# Side-chain requirements at an antibody interface with FeoA

This site on the iron transporter FeoA poses a mixed chemical problem. Its strands and loops are rich in proline, glycine, serine and threonine, so a binder must cover small nonpolar surfaces while accommodating the hydroxyls and backbone groups between them. All structures and binding outcomes here come from computation, not experiment.

FeoA sequence: MPNNVCLLSDLTPGDSAIITSISEEAPDAVRRRLNDLGFAPGTPITMTRRAPMGDPSMFRLRDYNICLRKSEAQQLHVTTPTSP

Starting antibody Fv: VH: DVQLQESGPSLVKPSQTLSLTCSVTGDSVTFGWWSWIRKFPGNRLEYMGYVSNNGKTGYNPSLKSRISITRDTSKNQYYLDLNSVTTEDTATYYCANALFIYWGQGTLVTVSA VL: DIVLTQSPATLSVTPGNSVSLSCRASQSAGVGLHWYQQKSHESPRLLIKAAKYRDSGIPSRFSGSGSGTDFTLSINSVETEDFGMYFCQQMYSFPLTFGGGTKLEIK

Folding the sequences together gives this model.
Amino acid sequence: MPNNVCLLSDLTPGDSAIITSISEEAPDAVRRRLNDLGFAPGTPITMTRRAPMGDPSMFRLRDYNICLRKSEAQQLHVTTPTSP
Amino acid sequence: DVQLQESGPSLVKPSQTLSLTCSVTGDSVTFGWWSWIRKFPGNRLEYMGYVSNNGKTGYNPSLKSRISITRDTSKNQYYLDLNSVTTEDTATYYCANALFIYWGQGTLVTVSA
Amino acid sequence: DIVLTQSPATLSVTPGNSVSLSCRASQSAGVGLHWYQQKSHESPRLLIKAAKYRDSGIPSRFSGSGSGTDFTLSINSVETEDFGMYFCQQMYSFPLTFGGGTKLEIK
């Protein structure tokens, strides 16, 4: 498996990525919400913080921060420059 | 707006360590990845590696243990150290943000006796 | 390593005409491929993200397409400021790699 492709939910604090796609399995309501929040293909994002309980996670998109639950973030495929 | 600026020597002797500094303004090195890339004579680009906001690094295996990328968050700078250089390390060195690829202007480093 | 092969190496064009630049990957790069422009004595400038999404401020005459192993950068109605080098770069598999470049020059 390519080691620079993962799910947004796999990022740890400080990781950055570019969104490549939304899962075809994503429920329509989730897909619409992610698009409305700005999580669209081509969008650069940074994972900044995870809540102490491990969910939700906070992500920075250019000008603002948004929290996503793992169930939402796992619907987004991303590419990262991280090493294996 | 984000700006990156390389600084360091333009001439290094073989077997020495090449050390460069990237100064970042308009964003913080505490977020995202910060990379070094070099361009050889003949226009071939090589991704050298990165340091992340939490200090983790990833290096191109072609550089093996010769490379070290570090940062100083208080100065908002990050650094390249490349050990045991040869004439084949002559290149223009760029610092860049790995995601959006904001690039510095580049600095030519010549490795020559 | 994913090897990116760009063709042609040099492309001569009269301003106003359209061109396409090819980038082929030795193995699938998914859509994790980016395009950069570099003019003489300048740093690279990001044009296209994730195969087809223009970066902010990039003119609409630039477009990208492709996935997997075949990628194309298209420039409609080339302008004089477009001449220079174009590089593709993959962020699909580490180490990140660049193509050898295509030089776009005035005919």
């Amino acid at each position: 498996m390519p080691n620079n492709v993962c799910l947004l939910s796999d990022l740890t604090p400080g990781d950055s990525a570019i969104i490549t796609s939304i899962s075809e399995e994503a429920p329509d309501a989730v897909r619409r919400r992610l698009n409305d929040l700005g999580f669209a293909p081509g969008t650069p994002i940074t994972m900044t913080r995870r809540a102490p309980m491990g969910d939700p996670s906070m992500f920075r998109l250019r000008d603002y921060n948004i929290c996503l639950r793992k169930s939402e973030a796992q619907q987004l495929h991303v590419t990262t420059p991280t090493s294996p | 707006d984000v700006q990156l600026q390389e600084s360091g020597p333009s001439l290094v002797k073989p077997s020495q360590t090449l050390s460069l500094t990237c100064s970042v303004t308009g964003d913080s090195v505490t977020f995202g990845w910060w990379s070094w890339i070099r361009k050889f004579p003949g226009n071939r680009l090589e991704y050298m590696g990165y340091v992340s906001n939490n200090g983790k690094t990833g290096y191109n295996p072609s550089l093996k243990s010769r490379i070290s990328i570090t940062r100083d968050t208080s100065k908002n700078q990050y650094y390249l150290d490349l050990n045991s250089v040869t004439t084949e390390d002559t290149a223009t060195y760029y610092c860049a943000n790995a995601l959006f690829i904001y690039w510095g202007q580049g600095t030519l480093v010549t490795v020559s006796a | 390593d994913i090897v990116l092969t760009q063709s042609p190496a040099t492309l001569s064009v009269t301003p106003g005409n359209s061109v396409s630049l090819s980038c082929r990957a030795s193995q699938s790069a998914g859509v994790g491929l980016h395009w950069y422009q570099q003019k003489s004595h300048e740093s690279p400038r990001l044009l296209i993200k994730a195969a087809k999404y223009r970066d902010s401020g990039i003119p609409s005459r630039f477009s990208g397409s492709g996935s997997g192993t075949d990628f194309t950068l298209s420039i409609n109605s080339v302008e004089t400021e477009d001449f220079g080098m174009y590089f593709c770069q993959q962020m699909y598999s580490f180490p990140l790699t660049f193509g050898g470049g295509t030089k776009l020059e005035i005919k």

Numbering is sequential along each chain. Antibody residues are marked VH or VL, and unmarked residues belong to FeoA. Each design is compared with the parent sequence, the best one so far.

## The VH loops at Pro81 and Thr48

Once VH Ala98Gln is made in CDR-H3, the predicted interaction with FeoA is undermined. The alanine lies against Pro81, whereas the glutamine design cannot be placed reliably. A longer, polar side chain may not fit where a methyl group meets the proline ring.

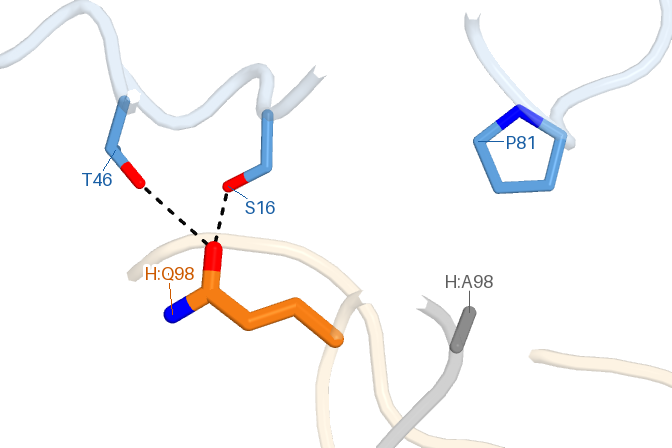
VH Ala98Gln, with the old side chain in gray, the new one in orange and FeoA Ser16, Thr46 and Pro81 in blue. Throughout, dashed lines are the polar contacts of just the one model drawn; the text counts only contacts that most of the models share.

With VH Phe31Tyr present in CDR-H1, the antibody's hold is expected to stay about the same. Both rings rest on Thr48, and the hydroxyl gains no evident partner. The parent sequence keeps phenylalanine.

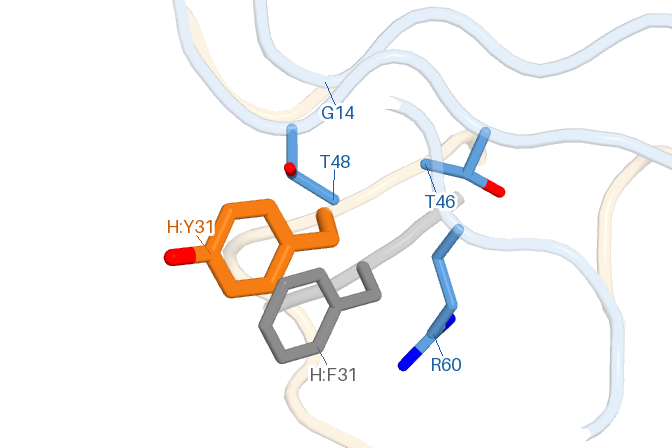
VH Phe31Tyr beside FeoA Gly14, Thr46, Thr48 and Arg60.

## The VL contacts around Gly42 and Pro81

Due to VL Tyr53Phe in CDR-L2, the modelled interaction is reinforced. Tyrosine contacts Pro41 and Gly42, and phenylalanine keeps both while adding Thr20. Without its hydroxyl, the ring may settle more easily on this weakly polar patch.

Elsewhere, VL Met91 gains a backbone-to-backbone hydrogen bond with Thr82, and VH Leu99 reaches Pro81. VH Tyr50 trades Thr82 for Pro84 and loses its hydrogen bond to the Ser83 backbone, while VH Trp33 leaves Asp15. This design becomes the parent sequence.

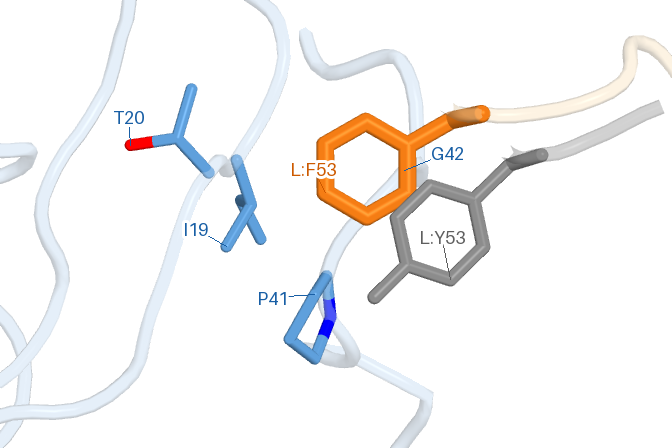
VL Tyr53Phe beside FeoA Ile19, Thr20, Pro41 and Gly42.

Once VL Met91Phe is made in CDR-L3, the predicted interaction weakens. The ring keeps methionine's contact with Pro81 and adds Ile18 and Thr79, but the antibody shifts and the Thr82 hydrogen bond disappears. VL Lys49 also loses its Ile18 contact and its hydrogen bond to Gly42. In this parent sequence, making room for the rigid ring appears to cost more than it returns.

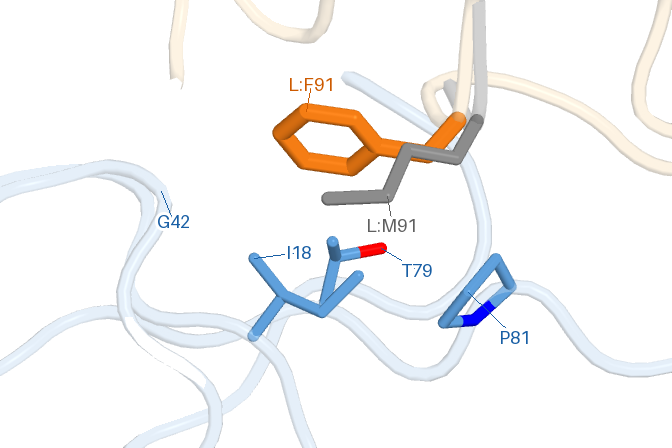
VL Met91Phe near FeoA Ile18, Gly42, Thr79 and Pro81, with the old binder overlaid on the new pose.

With VL Phe53Ile present, the hold on FeoA is expected to loosen greatly. No dependable binding arrangement emerges to replace the ring's contacts with Thr20, Pro41 and Gly42. Isoleucine is also hydrophobic, which suggests that the ring's flat shape or reach matters.

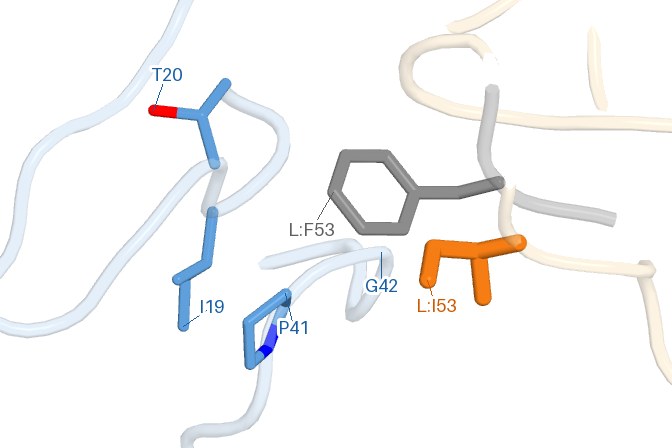
VL Phe53Ile beside FeoA Ile19, Thr20, Pro41 and Gly42.

Due to the framework mutation VL Lys49Leu, the computed interaction is severely undermined. Lysine lies against Ile18 and donates a hydrogen bond to the Gly42 backbone, although it sits near the like charge of Arg62. Leucine removes that charge but also the donor, and its design has no reliable placement. The hydrogen bond plausibly outweighs any repulsion.

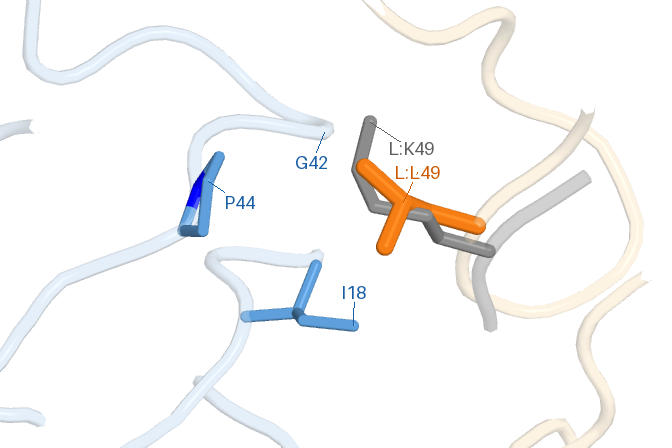
VL Lys49Leu beside FeoA Ile18, Gly42 and Pro44.

Once VL Met91Asn is made, predicted binding declines. Methionine packs against Pro81 and bonds to Thr82 through its backbone, whereas asparagine only grazes Thr80, Pro81 and Thr82. The shorter, polar side chain probably covers the proline poorly.

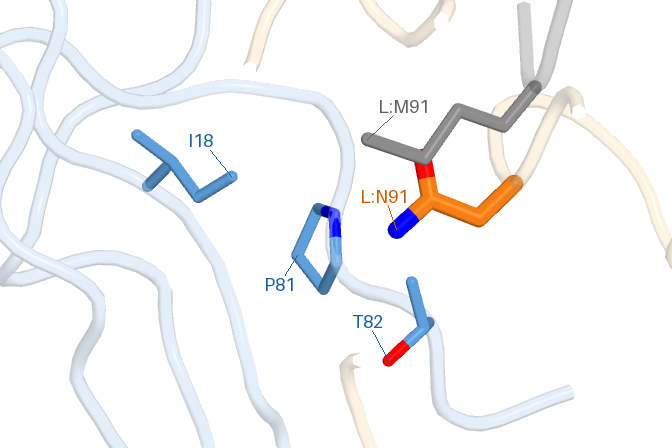
VL Met91Asn beside FeoA Ile18, Pro81 and Thr82.

## The C-terminal tail and the neighbouring strand and loop

With VH Trp33Phe present in CDR-H1, the antibody's hold is predicted to loosen. Tryptophan spans Pro81, Thr82 and Ser83, while the smaller ring gives up Ser83 and picks up Asp15 and Ser16. VH Tyr50 returns to its starting contacts and VL Val31 meets Thr20, but VL Phe53 leaves Thr20 and VL Met91 loses its Thr82 hydrogen bond. This reversal of earlier gains may explain the result.

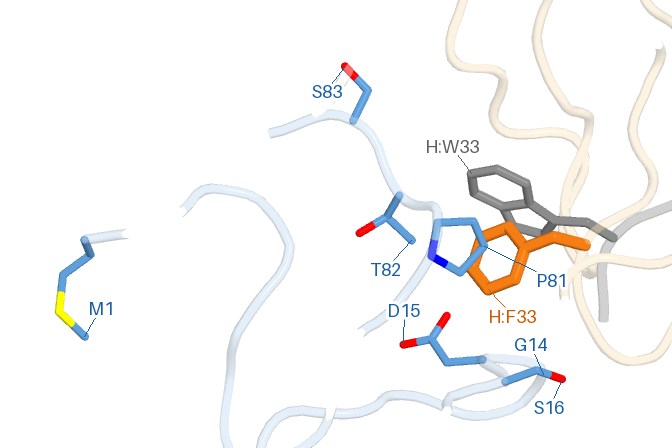
VH Trp33Phe among FeoA Asp15, Ser16, Pro81, Thr82 and Ser83.

Due to VL Phe53Met, the modelled interaction is undermined. Methionine retains Gly42 but loses Thr20 and Pro41. The antibody also moves, separating VH Phe31 from Thr48 and VH Leu99 from Pro81, although VH Trp33 gains Asp15 and Ser16. A flexible chain seems a poor substitute for an aromatic face.

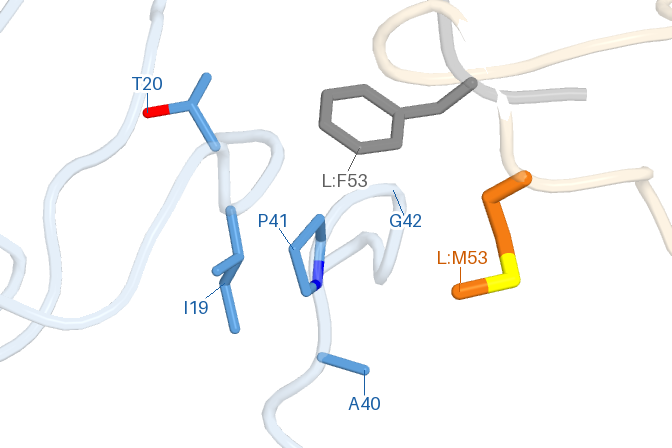
VL Phe53Met beside FeoA Thr20, Ala40, Pro41 and Gly42.

Once VH Leu99Ser is made in CDR-H3, the predicted interaction is far weaker. Leucine bridges Ser16, Ala17 and Ile18 on a strand with Pro44 and the tail's Pro81. The serine design cannot be positioned with confidence, and so small and polar a residue presumably leaves this junction unfilled.

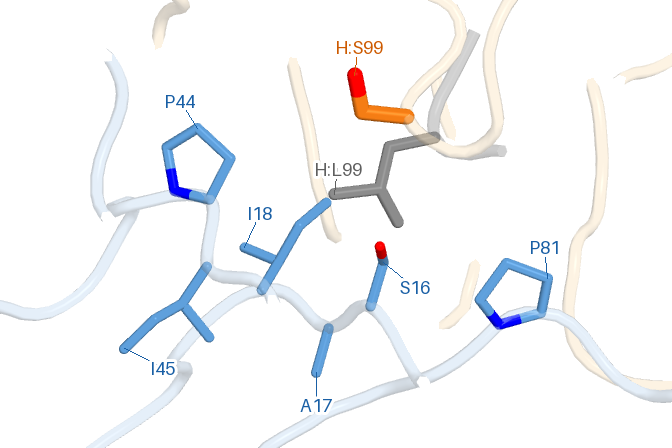
VL-paired VH Leu99Ser overlaid on the earlier design's pose, near FeoA Ser16, Ala17, Ile18, Pro44 and Pro81.

Provided VH Trp33Lys is present, the hold on FeoA is expected to tighten. Tryptophan's packing on Pro81, Thr82 and Ser83 gives way to glancing contact with Gly14 and Ser83, so the contacts do not explain the gain. The mutation joins VL Tyr53Phe in the parent sequence.

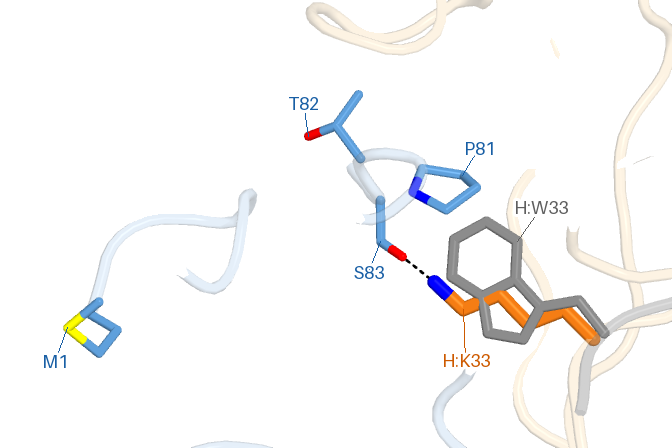
VH Trp33Lys beside FeoA Met1, Pro81, Thr82 and Ser83.

Due to VH Leu99Tyr, the computed interaction is greatly weakened. Leucine sits between the Ser16 to Ile18 stretch, Pro44 and Pro81, but tyrosine yields no trustworthy complex. Taken with the serine result, this suggests a space suited to a medium-sized aliphatic group.

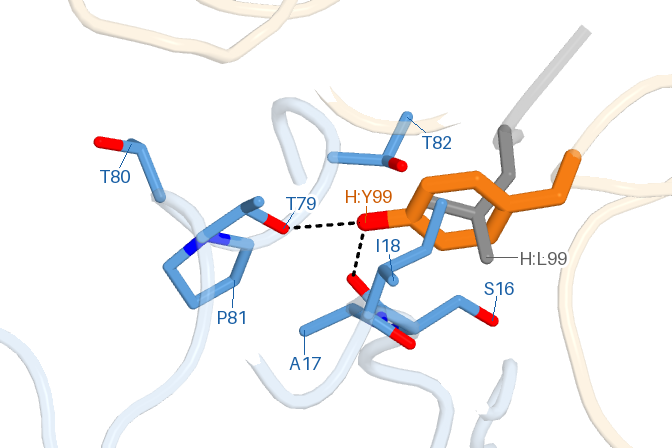
VH Leu99Tyr among FeoA Ser16, Ala17, Ile18, Thr79 and Pro81.

## The VL loops and the VH contact at Thr48

Once VL Met91Phe is made in the parent sequence carrying VH Lys33, the predicted interaction is strengthened. The ring adds Thr79 and Thr80 to the Pro81 contact, and this time the backbone hydrogen bond with Thr82 survives. The two VL Phe91 designs differ only at VH position 33, so replacing the bulky tryptophan may let the tail accommodate the ring. The mutation is carried forward.

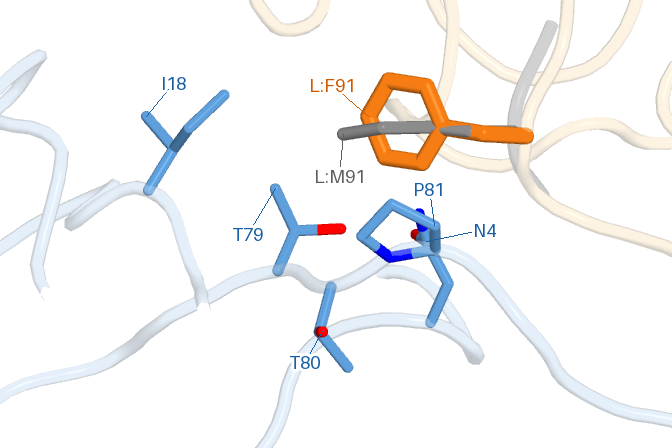
VL Met91Phe beside FeoA Asn4, Ile18, Thr79, Thr80 and Pro81.

With VL Phe53Ile present in this updated parent sequence, the hold is predicted to loosen sharply. Isoleucine touches Pro41 and Gly42 but misses Thr20. VL Val31 also loses Pro2, and VL Phe94 cedes Ser83 to VH Tyr50. A branched side chain again seems unable to cover the patch as a ring does.

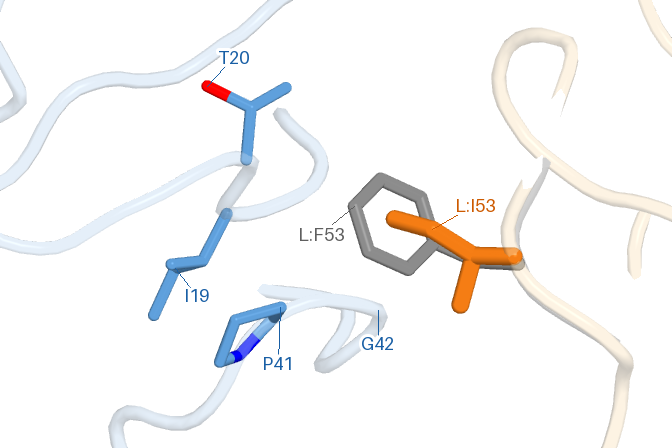
VL Phe53Ile near FeoA Ile19, Thr20, Pro41 and Gly42.

After VH Phe31Leu, the modelled interaction is essentially undisturbed. Leucine rests on Thr48 just as phenylalanine does, suggesting that this contact needs no aromatic ring. The mutation is not retained.

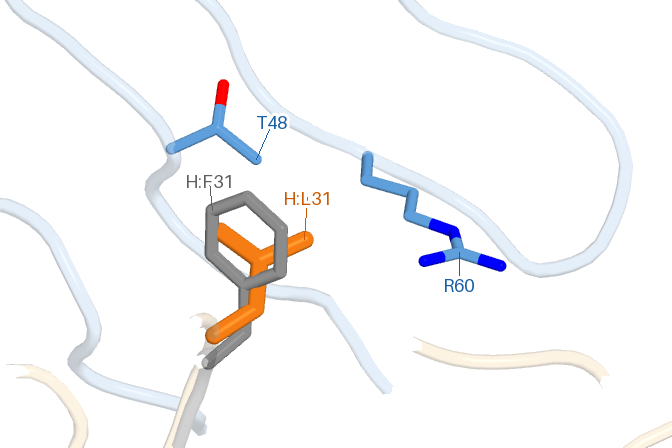
VH Phe31Leu beside FeoA Thr48 and Arg60.

## The whole interface

The best design combines VH Trp33Lys, VL Tyr53Phe and VL Met91Phe. It is predicted to bind far better than the starting Fv, with a confidently modelled interface in which VH Lys33 forms a hydrogen bond with Ser83.

Final sequence: VH: DVQLQESGPSLVKPSQTLSLTCSVTGDSVTFGKWSWIRKFPGNRLEYMGYVSNNGKTGYNPSLKSRISITRDTSKNQYYLDLNSVTTEDTATYYCANALFIYWGQGTLVTVSA VL: DIVLTQSPATLSVTPGNSVSLSCRASQSAGVGLHWYQQKSHESPRLLIKAAKFRDSGIPSRFSGSGSGTDFTLSINSVETEDFGMYFCQQFYSFPLTFGGGTKLEIK

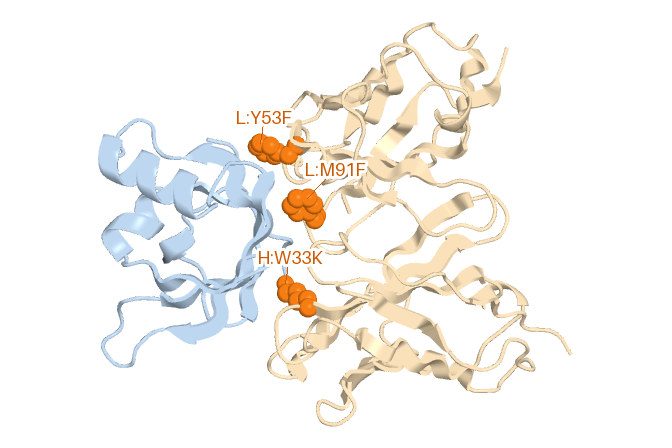
The final complex, with FeoA in pale blue, the antibody in pale orange and side chains that differ from the start as orange spheres.

The predictions favor closely fitted nonpolar side chains on FeoA's prolines, supported by hydrogen bonds to its backbone. VH Leu99 fills the junction of Ile18, Pro44 and Pro81, VL Phe53 covers Thr20, Pro41 and Gly42, and VL Lys49 supplies a donor to Gly42. Along the tail, they favor lysine at VH 33 and, in its company, phenylalanine at VL 91 with the Thr82 backbone bond intact. VH 31 accepts phenylalanine, tyrosine or leucine about equally.

They disfavor glutamine in place of the small VH Ala98, serine or tyrosine at VH 99, phenylalanine at VH 33, leucine at VL 49, and isoleucine or methionine at VL 53. At VL 91, they argue against short, polar asparagine, and against phenylalanine while VH 33 remains tryptophan.